The target was LppI, a lipoprotein from Mycobacteroides, or possibly a single domain of it.

Target sequence: MRKTFAYSSATVLVVAALIACTPPDRAAAEPAGFPDLNAYSEVSVDQYVSAAGRGMTSVFFSTAEGVNCGFGHPANPDGRNQLIQCWGPLPGLQDIAAEGSGPCDAGTVNQFGTKYAIGHTKGACKDNRPTSKVLSPGQKVSYGNVTCGVGDGGSVACIERVNPERGFVLQPSGSFAF

Starting design, a 66-residue minibinder: MDLNKPLTLDEMLDVIDEYIKDPEEKEYLERVAEIQSTAYENGFDESFNVSVILSFYKKYRKATGK

Computed backbone of the complex, before any changes:
Amino acid sequence: MRKTFAYSSATVLVVAALIACTPPDRAAAEPAGFPDLNAYSEVSVDQYVSAAGRGMTSVFFSTAEGVNCGFGHPANPDGRNQLIQCWGPLPGLQDIAAEGSGPCDAGTVNQFGTKYAIGHTKGACKDNRPTSKVLSPGQKVSYGNVTCGVGDGGSVACIERVNPERGFVLQPSGSFAF
Amino acid sequence: MDLNKPLTLDEMLDVIDEYIKDPEEKEYLERVAEIQSTAYENGFDESFNVSVILSFYKKYRKATGK
Repeated sequence: MRKTFAYSSATVLVVAALIACTPPDRAAAEPAGFPDLNAYSEVSVDQYVSAAGRGMTSVFFSTAEGVNCGFGHPANPDGRNQLIQCWGPLPGLQDIAAEGSGPCDAGTVNQFGTKYAIGHTKGACKDNRPTSKVLSPGQKVSYGNVTCGVGDGGSVACIERVNPERGFVLQPSGSFAF
Repeated sequence: MDLNKPLTLDEMLDVIDEYIKDPEEKEYLERVAEIQSTAYENGFDESFNVSVILSFYKKYRKATGK
């Protein structure tokens, strides 16, 4: 009686197990303190889209507190120029040096090249009403590579999912960009 | 040109188109103009003029090394 035990059976099983590994989720460059946007409810972007001159299309939303934000359509495969901007009574400006003088604080978020920057100004007091459709706490909106969510207390978190990822968090405890 | 004269969005887009020839820079400034004109129209900014756009352009050029 010849017994030929298969050499190859154990080796094949080891290789197959390696193929079955789930790829790691591509780690976002999200800093500590960025909220879990997967916990937010997606709204239809169609309610937030605005047409501008010359066929440009942008997304605008406001918080109930009167923080207003906008970003462009995904014009490029690279996604570089969706360009999130915010303005109004931004929370969490205490660690950002103010420019100007006056009784009231205001803030901005702008992108210069590939980096977001949060600005703080002091000046005349303004009527801080929403100028766009309100995005409520627990909601998010996405268009192209951009997702923005509104959290408790009218916090705003936006991320542009490009390489490297970039964005910001606007919150009472302290606002930051990355 | 009077850099402080208020413009409409369409007038500003004409200025950008006349003076900015690099497609990437043009796209950036057009996007800035759209959002800034909206902030101005809703009373959040005091002005929408060429001086405002030049401020963004200057910072953009510094950040991109151009």

The site on the target was a patch of strands carrying S50, M56, F60, Q85 and W87, bordered by loops bearing R54, H73, L83, F112 and T131. The binder laid its second helix across the strands, with helix 1 beside target R54 and helix 3 against target F112. All structures and outcomes here were computed predictions, untested by experiment.

## Candidate 1: D14E

With D14E, modelled binding held steady against the starting design, which served as the first baseline (the best design so far). Binder D14, in helix 1, had formed a salt bridge with target R54. The longer glutamate kept the charge but found no lasting contact, suggesting that the bridge contributed little. The substitution was not kept.

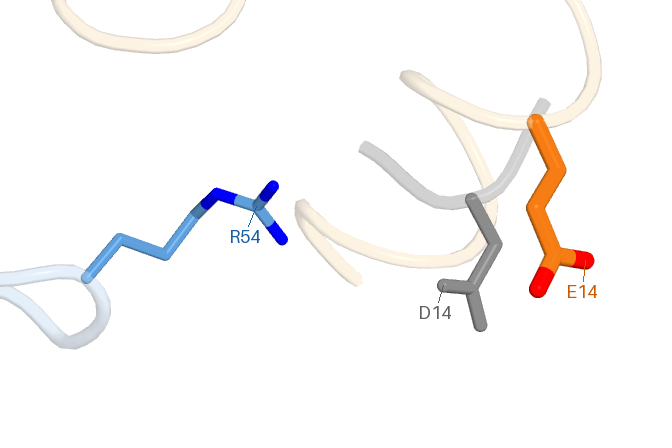
D14E near target R54, with the old side chain in gray, the new one in orange and the target residue in blue. The close-ups each come from a single predicted structure, whose polar contacts are dashed; the discussion ignores those that don't recur across predictions.

## Candidate 2: E24Q

As a variant of the baseline, E24Q was predicted to be an equally effective binder. E24, in helix 2, had only grazed target R80, and the neutral glutamine had no regular partner, so there was apparently little to lose. The baseline stayed.

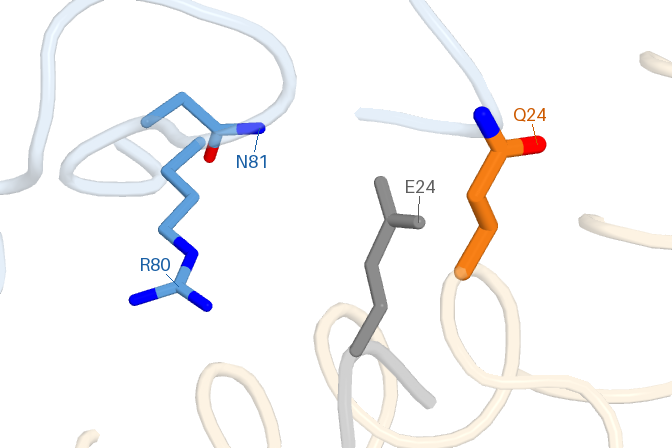
E24Q with target R80 and N81.

## Candidate 3: A39I

In the model, the A39I variant engaged the target about as strongly as the baseline did. Both alanine and isoleucine at this helix 2 position rested against target W87. The extra bulk reached no new partner, and A39 was retained.

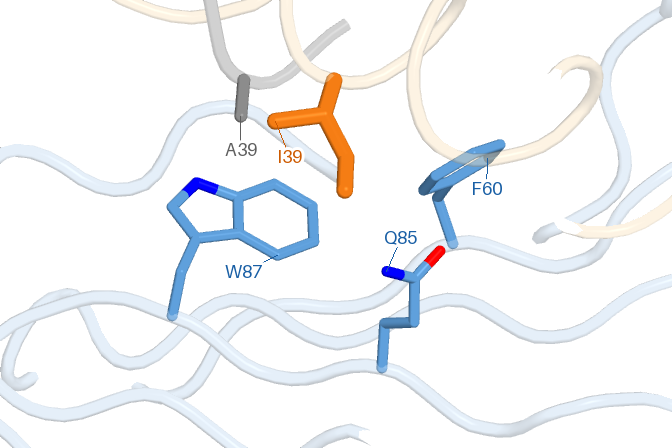
A39I beside target F60, Q85 and W87.

## Candidate 4: F44I

The F44I variant was expected to bind far more strongly and became the baseline. F44, in the loop after helix 2, had lain against target W87 and T131, with a backbone hydrogen bond to K126. I44 contacted target F60 and W87, and its backbone bonded to T131 instead.

The binder also shifted, bringing its L9, I35 and T38 against target R54, G72 and S50, respectively, while the D14 salt bridge broke. The smaller, branched side chain may have let it settle better on the target's aromatic patch.

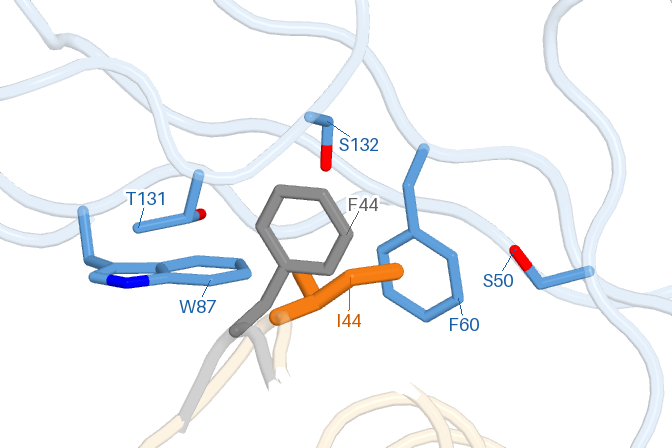
F44I, with the old binder overlaid on the new pose, among target S50, F60, W87, T131 and S132.

## Candidate 5: I35T

Predicted binding after I35T was far worse than that of the baseline. I35, in helix 2, had pressed against target F60 and G72, whereas threonine only brushed them. Binder I44 also lost its backbone bond to target T131. A smaller, polar side chain probably left this hydrophobic spot underfilled, and I35 stayed.

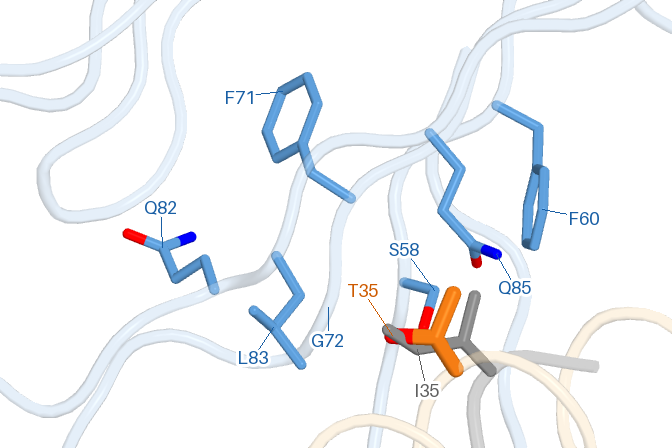
I35T among target F60, G72, Q82, L83 and Q85.

## Candidate 6: D45F

Computed affinity after D45F stood level with that of the baseline. This binder loop position touched target W87 with either side chain, so the aromatic ring added no partner. Elsewhere, binder E34 gained hydrogen bonds to target S58 and H73, while binder I35 lost target F60. The substitution was set aside.

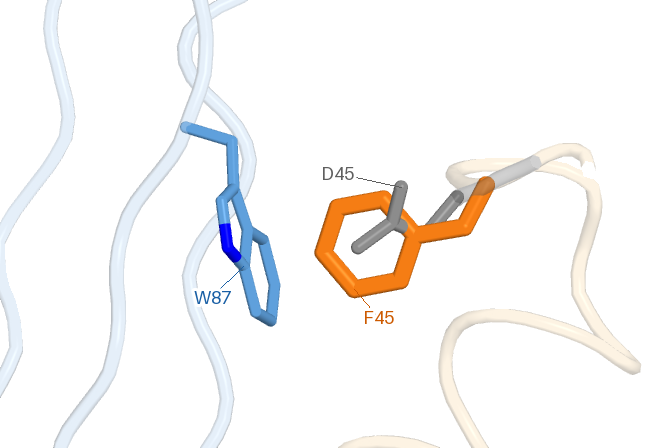
D45F beside target W87, with the old binder overlaid on the new pose.

## Candidate 7: L13K

L13K left binding about the same, according to the model. In this baseline, L13 of helix 1 only skimmed target R54, and lysine made similarly faint contact with target M56. The position seemed peripheral enough to tolerate a flexible, charged side chain, but leucine was kept.

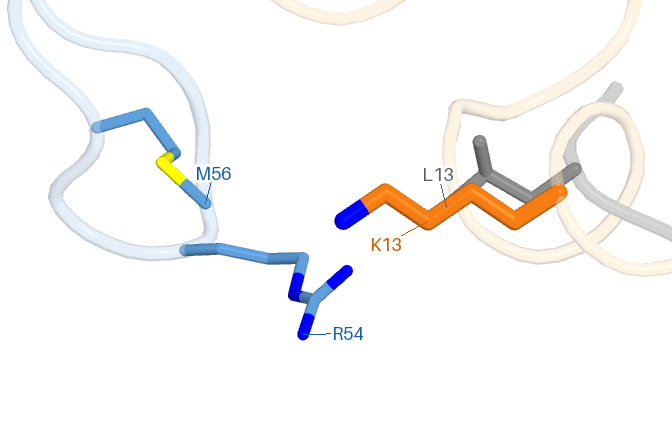
L13K near target R54 and M56.

## Candidate 8: T38I

T38I was a stronger predicted binder and joined F44I in the baseline. T38, in helix 2, had touched target S50, A51, A52 and F60, and isoleucine kept all but A51. Trading a hydroxyl for more hydrocarbon plausibly suited the nonpolar A52 and F60. Binder D14 also regained its salt bridge to target R54, and binder E34 bonded to target S58.

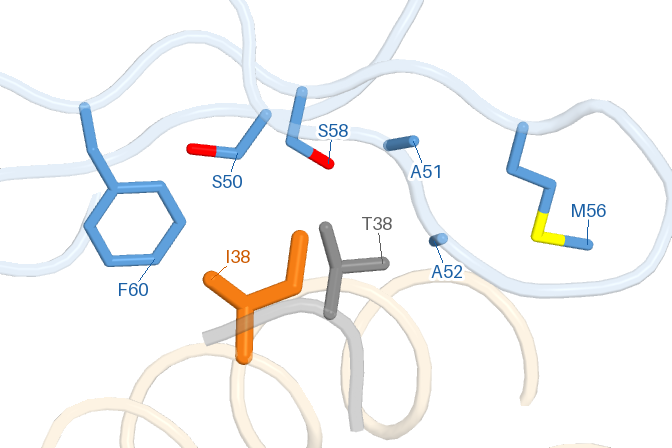
T38I with target S50, A51, A52 and F60.

## Candidate 9: I35Y

The I35Y variant was modelled to engage the target far less strongly than the baseline did, and was dropped. Isoleucine had fitted among target F60, G70, F71, G72 and Q85. Tyrosine lost F71 and G72, and binder I38 and I44 came away from target S50 and N68, respectively. Together with I35T, this suggested a snug nonpolar space that suited neither a small polar group nor a long ring.

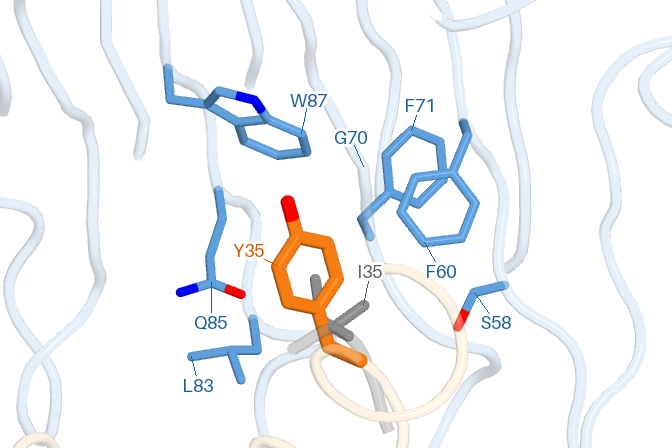
I35Y among target F60, G70, F71, Q85 and W87.

## Candidate 10: L13W

The L13W variant was predicted to bind less strongly and was not kept. L13 now rested on target R54, but tryptophan only grazed R54 and M56. Nearby contacts rearranged, and the D14 salt bridge disappeared. Since lysine had been tolerated on the previous baseline, rigid bulk was a likelier cause than the loss of leucine itself.

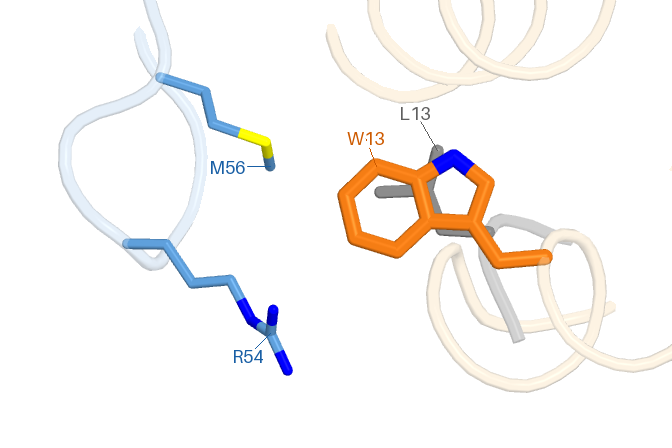
L13W beside target R54 and M56.

## Candidate 11: I44H

Modelled binding after I44H was far worse than the baseline's, so I44 stayed. Isoleucine had contacted target F60, N68, W87 and T131. Histidine kept the last two and hydrogen-bonded to T131, but lost F60 and N68. The original phenylalanine had also missed F60, suggesting that a branched aliphatic side chain fitted here better than a flat ring.

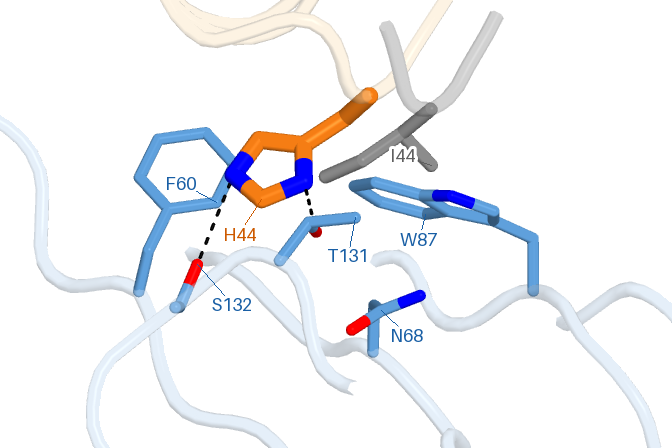
I44H with target F60, N68, W87 and T131.

## Candidate 12: E27Q

Predicted affinity after E27Q stood far below that of the baseline, and the substitution was discarded. E27, in helix 2, had formed a salt bridge with target R80, while glutamine hydrogen-bonded to target N76 instead. Binder Y28 and I35 also lost their packing against target Q111 and F71, respectively. With the two side chains so similar in size, the missing negative charge was the likely cause.

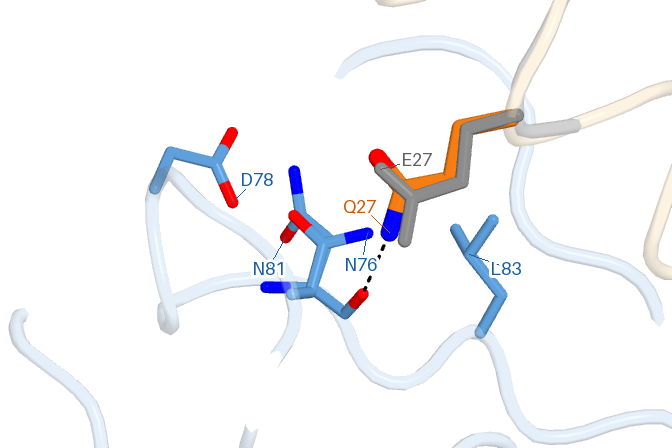
E27Q, with the old binder overlaid on the new pose, near target N76, D78, N81 and L83.

## Candidate 13: F56S

With F56S, computed binding dropped sharply. F56, in helix 3, had sat against target N110 and F112, and serine held neither. The binder moved, and its L13 and D14 lost target R54. The large ring probably anchored this side of the interface, and it remained in the baseline.

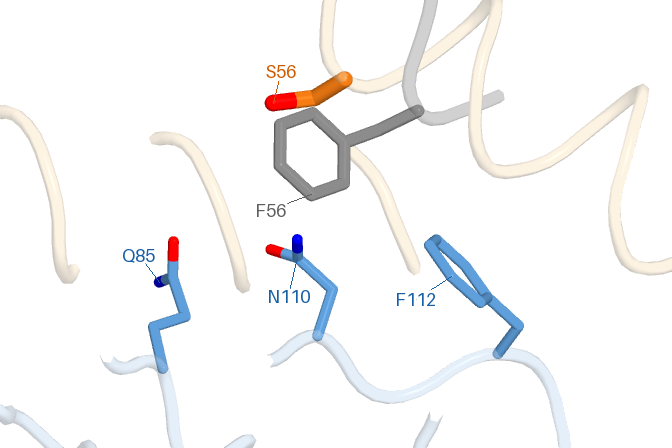
F56S with target Q85, N110 and F112.

## Candidate 14: N42R

As a variant of the baseline, N42R was a stronger binder in the model and was carried forward. N42, near the end of helix 2, had scarcely reached target T131 and S132. Arginine hydrogen-bonded to target S50 and S132, probably because its length let it span the gap to both serines. Binder R31 also gained packing against target H73 and Q82.

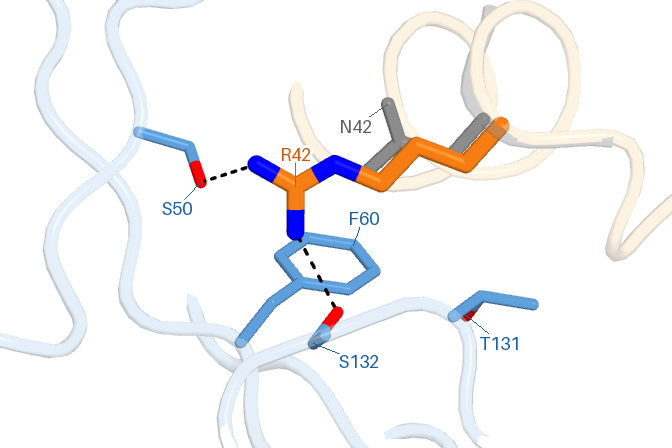
N42R among target S50, F60, T131 and S132.

## Candidate 15: E34A

Expected affinity after E34A was level with that of the baseline, which stayed unchanged. E34, in helix 2, had contacted target M56, G72 and H73 and hydrogen-bonded to S58 and H73. Alanine kept only M56. The contacts did not explain why so large a loss mattered so little, though the cost of stripping water from a carboxylate may have offset its bonds.

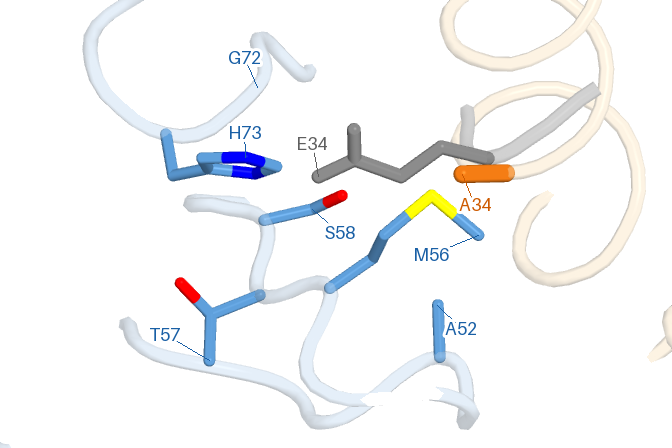
E34A beside target M56, S58, G72 and H73.

## Final design and target preferences

The best design was T38I/N42R/F44I, from candidate 14. It was predicted to bind far better than the starting design, and its interface was modelled with confidence.

Final sequence: MDLNKPLTLDEMLDVIDEYIKDPEEKEYLERVAEIQSIAYERGIDESFNVSVILSFYKKYRKATGK

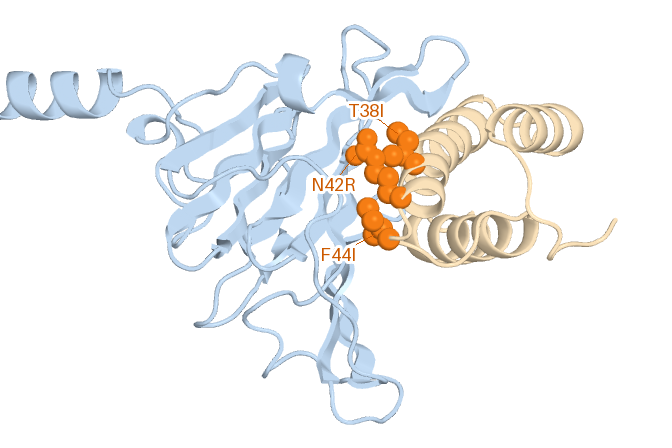
The whole final complex, with the target in pale blue, the binder in pale orange and the side chains that differ from the start as orange spheres.

The predictions favored branched, nonpolar side chains around target F60, with isoleucine the best residue tried at binder positions 35, 38 and 44. Around that core, they favored a phenylalanine ring at 56 against target F112 and a long hydrogen-bond donor at 42 reaching target S50 and S132. They also favored a negative charge at 27, although E27 had no steady target contact in the final model. Binder Y28 and R31 contacted the target's loops extensively but were never varied.

The substitutions at binder positions 14, 24, 34, 39 and 45 made little predicted difference, even where a salt bridge or hydrogen bonds were lost. The predictions argued against a small polar residue or a large ring at 35, rings at 44, tryptophan at 13, a neutral amide at 27 and a small polar residue at 56.